# Reading a nanobody's interface with a ferredoxin

Target, ferredoxin from Candidatus Woesearchaeota (possibly one domain): MGAVKFKDTVIPVEDGEPIRDACEQLGVPFGCRSGLCGTCMITIEEGENNLTELTPEEESMDRDRKHRLACQTQIRQNSITITFDEV

Starting nanobody: QVQLVESGGGLVQAGGSLRLSCAASGYTSSLGTGGWFRQAPGKEREGVAAMNKAGTAALYADSVKGRFTISRDKGKNTVYLQMDSLKPEDTATYYCAARDSSHYYRGWAHWGQGTQVTVSS

Predicted structure:
Amino acid sequence: MGAVKFKDTVIPVEDGEPIRDACEQLGVPFGCRSGLCGTCMITIEEGENNLTELTPEEESMDRDRKHRLACQTQIRQNSITITFDEV
Amino acid sequence: QVQLVESGGGLVQAGGSLRLSCAASGYTSSLGTGGWFRQAPGKEREGVAAMNKAGTAALYADSVKGRFTISRDKGKNTVYLQMDSLKPEDTATYYCAARDSSHYYRGWAHWGQGTQVTVSS
């Protein structure tokens, strides 16, 4: 059982599943489903190795293991702690 | 301090081709991912294509996959959009955009003024 954590909030995510819905519950903005808009960018404070590898979409958008697109990223296992631009 | 200028728009018949260019000037060393967006009248602006800074990976909207190709000139500050097999629904104002090279900026930081593409049947 994986999870996405932001501040004091923890949203469970099954192993191997996308993190998109959990990130949306946490307040991450989404503008599209393809990654092209770039609005779903998140920073991984802890647990970047618990995410799947960068997707081709993330590579096209100049992402790295600590700076991911929430709409394109899946959790392998365990937890991640994120931050994102709220203001 | 960064300017993006699009060129290559115009009127073309369905099935035709156009090539858009986006020239960047100013403090271009801060530029990262390049991209193209479009907006048709009465619709929201949508992403069309993006290419990483290195020019090694590209991402496309489903509606243009296989018909449009983004590219960038090695060593130049120019991004291109080759548009083939054009359809009337491709009619829109096309905007070139660039992200800051910073990992923390979530949006597209720089935008051109737009170039009109009209596809007639």

The target site includes a helical stretch around Ser60, neighbouring loops, and strand residues such as Met41 and His67. It mixes acidic and hydrophobic side chains. All structures and binding effects here come from prediction rather than measurement.

Numbering is sequential along each chain, without an antibody scheme. Each candidate edits the running best, initially the starting nanobody. CDR1, CDR2 and CDR3 are the binder's variable loops.

## 1. Position 54

Q: Binder Ala54, in CDR2, has no lasting target contact. What does p.Ala54Arg do?

A: It is predicted to be tolerated, ranking about level, and is not kept. Arginine finds no steady partner either.

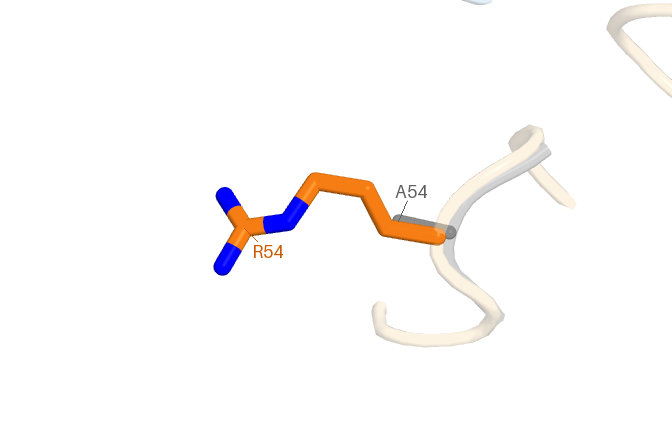
Binder p.Ala54Arg, with no target residue close enough to draw; close-ups show old side chains gray, new ones orange and target residues blue. Only one of the repeated predictions is pictured each time, with dashes for its possible hydrogen bonds; some don't hold up in repeat predictions, and the text doesn't count them.

## 2. Position 52

Q: Binder Asn52, in CDR2, hydrogen-bonds to the backbones of target Glu59 and Ser60 and rests against Ser60. How does p.Asn52Asp fare?

A: The candidate is far less likely to bind, by the model, and has no reliable placement. Aspartate preserves size but replaces a hydrogen-bond donor with negative charge, probably a poor match for this acidic stretch.

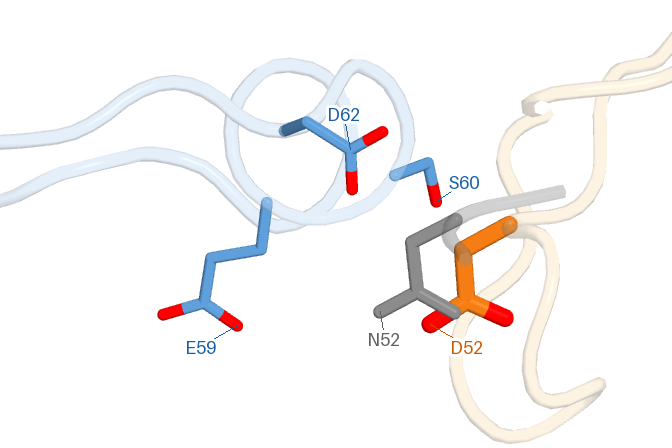
Binder p.Asn52Asp beside target Glu59, Ser60 and Asp62.

## 3. Positions 33, 52, 103 and 106

Q: Binder Thr33 (CDR1) hydrogen-bonds to target Met61 and Asp62, and Asn52 to target Glu59 and Ser60. In CDR3, His103 contacts target Asp64 and His67, while Arg106 spans target Pro29, Thr39, Met41 and Asp85. What follows from p.Thr33Asn/p.Asn52Leu/p.His103Lys/p.Arg106Ser?

A: The set is predicted to be severely damaging, leaving the binding arrangement uncertain. Several hydrogen-bonding side chains change together, so none can be blamed alone.

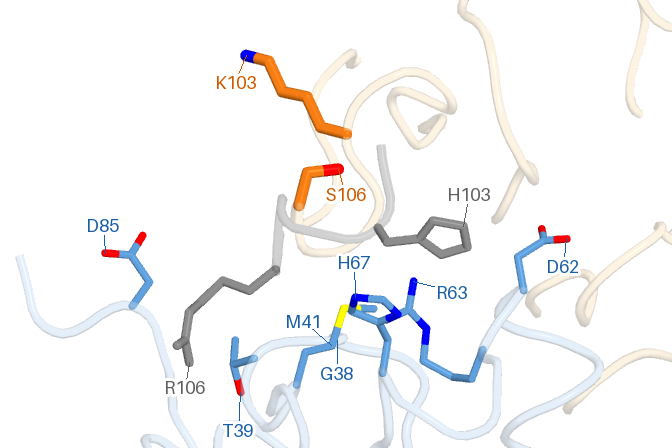
Binder p.Arg106Ser/p.His103Lys overlaid on the earlier pose, near target Thr39, Met41, Asp62, His67 and Asp85.

## 4. Positions 58, 101, 103 and 105

Q: Binder Ala58 (CDR2) bonds through its backbone to target Ser60. In CDR3, Ser101 has no steady partner, His103 hydrogen-bonds to target Asp64 and lies against His67, and Tyr105 grazes target Met41. How does p.Ala58Ser/p.Ser101Ala/p.His103Lys/p.Tyr105Lys compare?

A: It ranks better and becomes the running best. Binder Lys103 hydrogen-bonds to the target's Asp62 backbone and, through its own backbone, to Arg63, while resting on Asp64 and His67. The other positions' contacts are unchanged. Added positive charge may suit the acidic surface, but no edit is isolated.

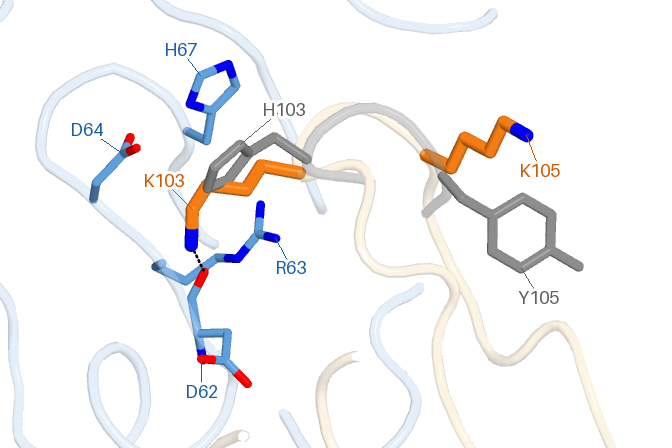
Binder p.His103Lys/p.Tyr105Lys with target Asp62, Arg63, Asp64 and His67.

## 5. Position 99

Q: Binder Arg99, in CDR3, leans on target Met41 but sits near the like-charged target Arg63. What is the effect of p.Arg99Ala?

A: The edit is predicted to destabilize the complex and is dropped. Alanine makes no steady contact, and binder Trp108 loses its packing against target Cys37. The long side chain's packing apparently outweighs any repulsion.

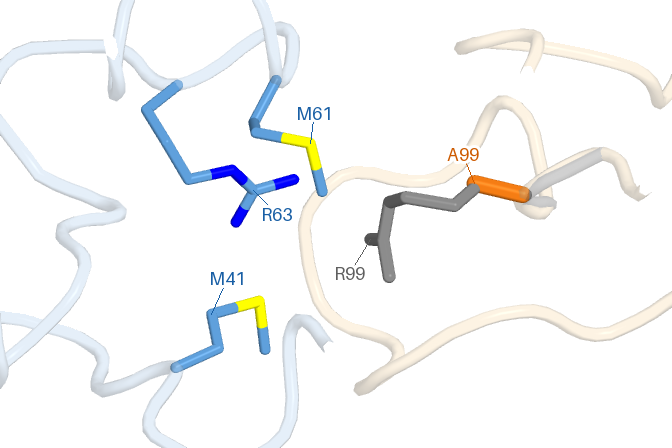
Binder p.Arg99Ala near target Met41, Met61 and Arg63.

## 6. Positions 50, 53, 103 and 106

Q: In CDR2, binder Ala50 brushes target Leu36, Ser60 and Met61, and Lys53's backbone bonds to target Asp62. Binder Lys103 contacts target residues 62–64 and His67; Arg106 contacts target Pro29, Thr39, Met41 and Asp85. What about p.Ala50Thr/p.Lys53Phe/p.Lys103Thr/p.Arg106Leu?

A: Binding becomes much less likely, by the model, with no dependable pose. Removing three positive charges near acidic residues is a plausible cause, though individual contributions are unknown.

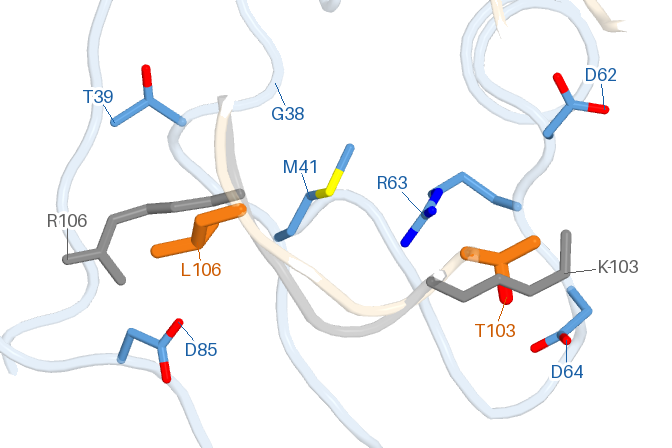
Binder p.Arg106Leu/p.Lys103Thr near target Thr39, Met41, Asp62, Asp64 and Asp85.

## 7. Position 52

Q: Binder Asn52 hydrogen-bonds to the target backbone at Glu59 and Ser60. What happens with p.Asn52His?

A: It ranks far worse. Histidine touches target Ser60 and hydrogen-bonds to Asp62, but both original bonds disappear. Binder Thr33 trades its target Met61 contacts for a bond to Ser60, and Lys103 gains a salt bridge to target Asp62. The ring probably cannot reproduce asparagine's geometry, and the new contacts do not compensate.

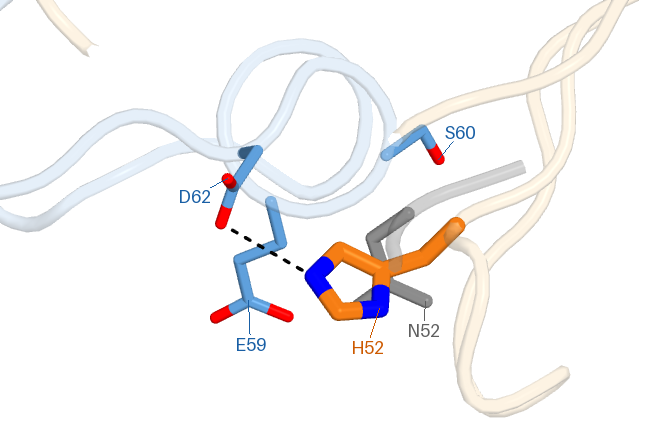
Binder p.Asn52His beside target Glu59, Ser60 and Asp62.

## 8. Position 32

Q: Binder Gly32, in CDR1, only skims target Asp62. How does p.Gly32Ser fare?

A: Predicted to be advantageous, it joins the running best. Serine touches that aspartate just as lightly, so contacts do not explain the gain. It might restrain the loop next to binder Thr33.

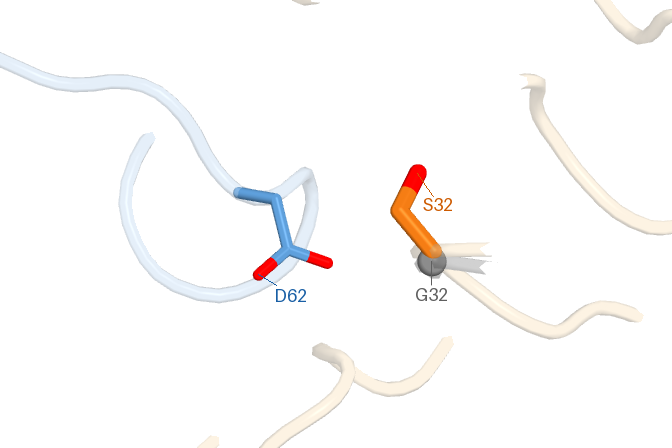
Binder p.Gly32Ser beside target Asp62.

## 9. Position 53

Q: Binder Lys53 hydrogen-bonds through its backbone to target Asp62. What does p.Lys53Glu do?

A: It is predicted to destabilize the complex greatly. That bond survives and binder Lys103 gains a salt bridge to target Asp62, but binder Thr33 and Asn52 lose hydrogen bonds along target residues 59–62. Repulsion between glutamate and the acidic patch may shift the loops.

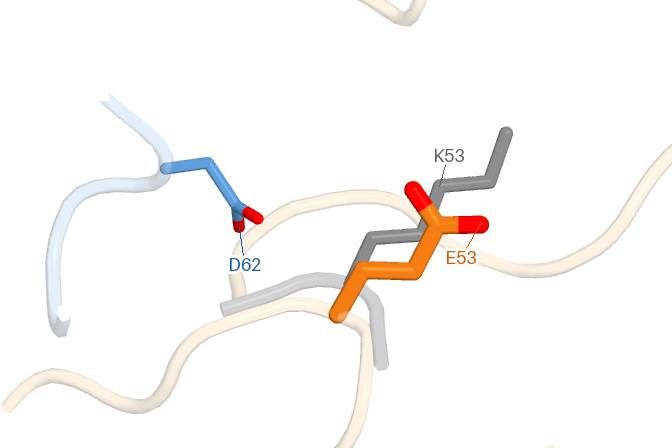
Binder p.Lys53Glu beside target Asp62.

## 10. Position 52

Q: Binder Asn52 sits against target Ser60, bonding to its backbone and that of Glu59. How does p.Asn52Phe compare?

A: The candidate ranks far worse and cannot be placed with confidence. Phenylalanine is bulky and its side chain forms no conventional hydrogen bonds. Together with aspartate and histidine, this suggests the position needs a small, neutral donor.

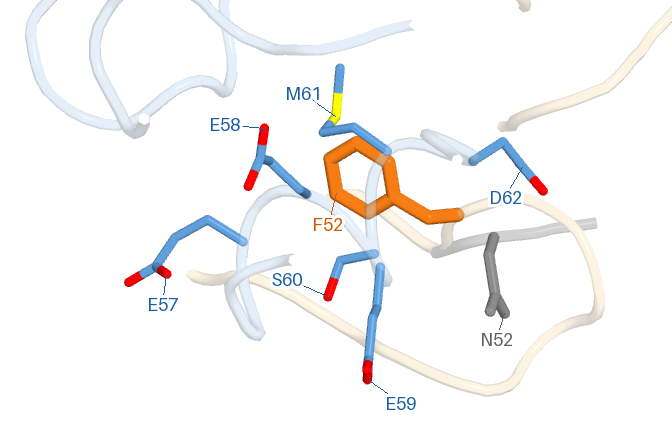
Binder p.Asn52Phe overlaid on the earlier pose, beside target residues Glu57 through Asp62.

## 11. Position 108

Q: Binder Trp108, in CDR3, hydrogen-bonds to the backbones of target Leu36 and Cys37 and packs against Cys37 and Met61. What follows from p.Trp108Leu?

A: Severe damage is predicted, and no trustworthy pose emerges. Leucine is hydrophobic but lacks the broad ring and its NH donor, both of which probably matter here.

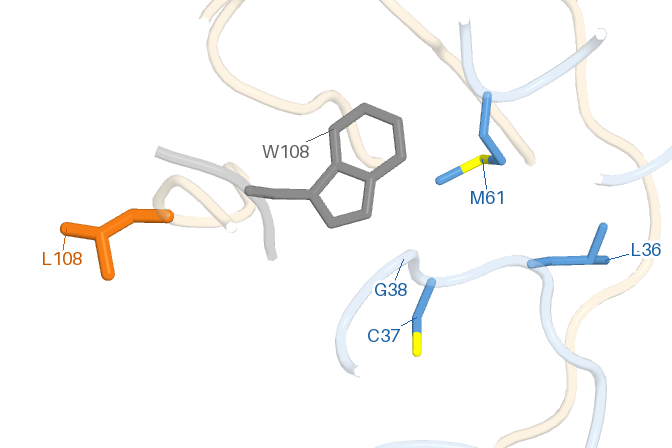
Binder p.Trp108Leu near target Leu36, Cys37, Gly38 and Met61.

## 12. Positions 58, 99, 104 and 108

Q: Binder Ser58 bonds to target Ser60, and Arg99 rests on target Met41. Binder Tyr104 (CDR3) packs against and hydrogen-bonds to target Phe84 and Asp85, while Trp108 engages target Leu36, Cys37 and Met61. How does p.Ser58Leu/p.Arg99Gln/p.Tyr104Phe/p.Trp108Tyr fare?

A: It ranks far worse. Binder Leu58 loses the Ser60 bond, Gln99 bonds to target Arg63 instead of covering Met41, and Phe104, lacking a hydroxyl, moves to target His67. Binder Tyr108 keeps its packing and the Leu36 bond but loses the Cys37 bond. These losses may add up; no single cause is established.

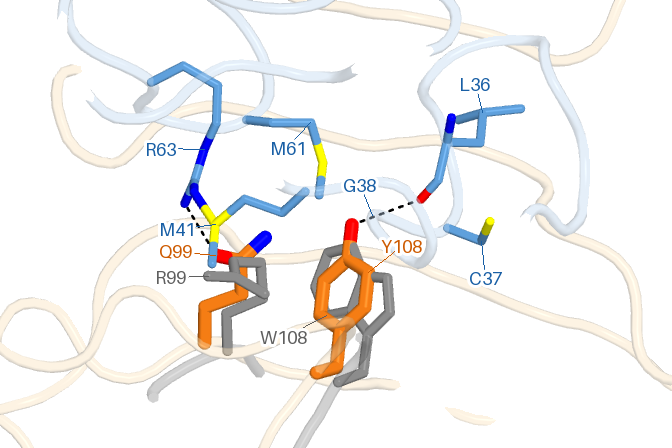
Binder p.Trp108Tyr/p.Arg99Gln near target Leu36, Cys37, Met41, Met61 and Arg63.

## 13. Positions 32, 33, 58 and 105

Q: Binder Ser32 grazes target Asp62, and Thr33 packs on target Met61 while hydrogen-bonding to it and Asp62. Binder Ser58 bonds to target Ser60, and Lys105 brushes target Met41 and Asp85. What about p.Ser32Gly/p.Thr33Ser/p.Ser58Ala/p.Lys105Ser?

A: By the model, this candidate is much less likely to bind. Binder Ser33 keeps the Asp62 bonds but leaves target Met61 for Ser60, while contacts at the other edited positions change little. Threonine's missing methyl may matter, but the set also undoes the favorable Ser32 edit and removes a charge.

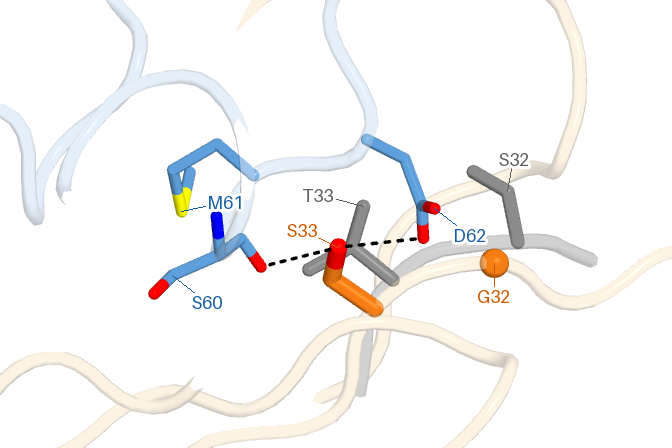
Binder p.Thr33Ser/p.Ser32Gly beside target Ser60, Met61 and Asp62.

## 14. Position 102

Q: Binder Ser102, in CDR3, has no persistent target contact. What does p.Ser102Asp do?

A: The edit is predicted to stabilize the complex and is carried forward. Aspartate has no steady target partner either, leaving the gain unexplained by contacts. An effect on the shape of this lysine- and arginine-rich loop is possible.

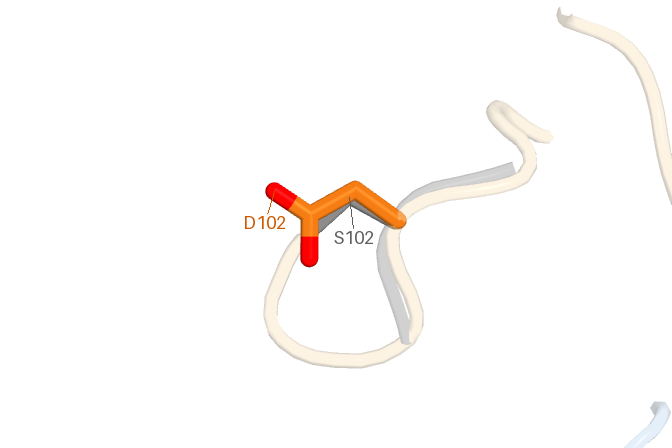
Binder p.Ser102Asp, with no target residue close enough to draw.

## 15. Position 107

Q: Binder Gly107, in CDR3, shares a backbone-to-backbone hydrogen bond with target Gly38. How does p.Gly107Leu compare?

A: It ranks far worse. The bond vanishes and leucine gains no lasting contact. A side chain probably obstructs the close approach of the two backbones, or disfavors the loop's bend.

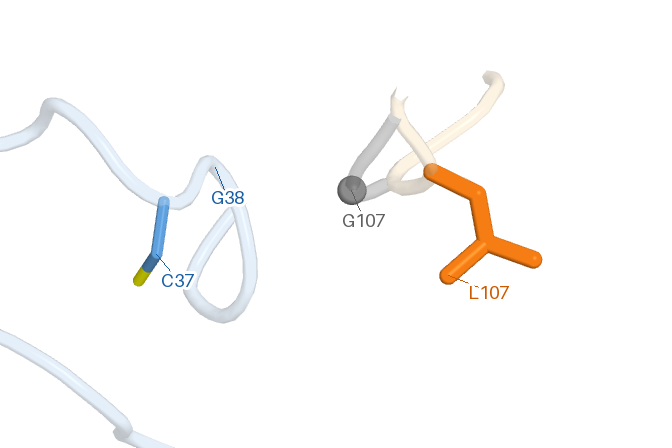
Binder p.Gly107Leu near target Cys37 and Gly38.

## 16. Position 105

Q: Binder Lys105 lightly touches target Met41 and Asp85. What happens with p.Lys105Asn?

A: It is predicted to be damaging and is not kept. Asparagine packs on target Ile42 and hydrogen-bonds to Thr43, but binder Lys103 loses its bonds to target Asp62 and Arg63 and its packing on His67. The new contacts may pull CDR3 out of position, and a positive charge is also lost.

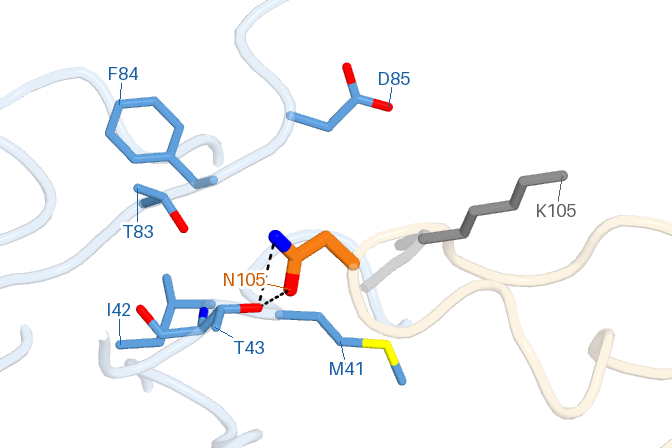
Binder p.Lys105Asn near target Met41, Ile42, Thr43 and Asp85.

## 17. Position 57

Q: Binder Ala57, in CDR2, lies against target Glu59 and Ser60. What is the effect of p.Ala57Gln?

A: The ranking is essentially unchanged, and the running best stands. Glutamine keeps the same packing, suggesting room for a longer side chain, although binder framework residue Phe37 loses contact with target Cys37.

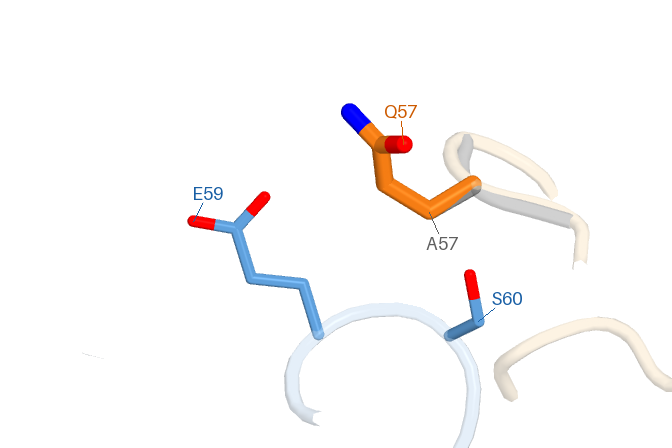
Binder p.Ala57Gln beside target Glu59 and Ser60.

## What this target wants

The overall best is candidate 14, carrying p.Gly32Ser/p.Ala58Ser/p.Ser101Ala/p.Ser102Asp/p.His103Lys/p.Tyr105Lys. It ranks far better than the start, with a confidently predicted interface.

Its sequence: QVQLVESGGGLVQAGGSLRLSCAASGYTSSLSTGGWFRQAPGKEREGVAAMNKAGTASLYADSVKGRFTISRDKGKNTVYLQMDSLKPEDTATYYCAARDADKYKRGWAHWGQGTQVTVSS

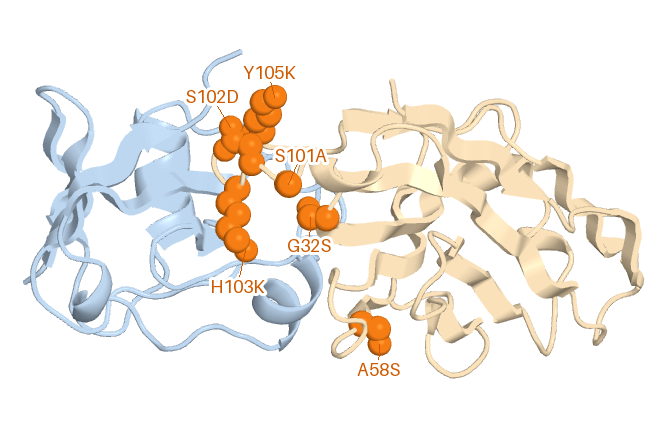
The final complex, with the target pale blue, the binder pale orange and side chains that differ from the start as orange spheres.

Along target residues 59–62, the predictions favor compact hydrogen-bonding side chains, binder Asn52 and probably Thr33, with positive Lys53 alongside. At target residues 36–38, they favor binder Trp108, a large aromatic donor that also covers target Met61, and Gly107, which lets the backbones meet.

Elsewhere in CDR3, they favor long, basic Arg99 over target Met41 and Lys105 at the edge. Binder Lys103 meets target residues 62–64, while Tyr104 and Arg106 hydrogen-bond near target Asp85; these three change only in groups, so their individual importance is less certain. Binder Ser32 and Asp102 are predicted to help with little or no direct contact, and positions 54 and 57 tolerate the larger residues tried.

The predictions argue against negative charge at binder positions 52 and 53, rings at 52, bulk at 107, shrinking 99 or 108, and new contacts that displace the existing hydrogen bonds to the target's backbone.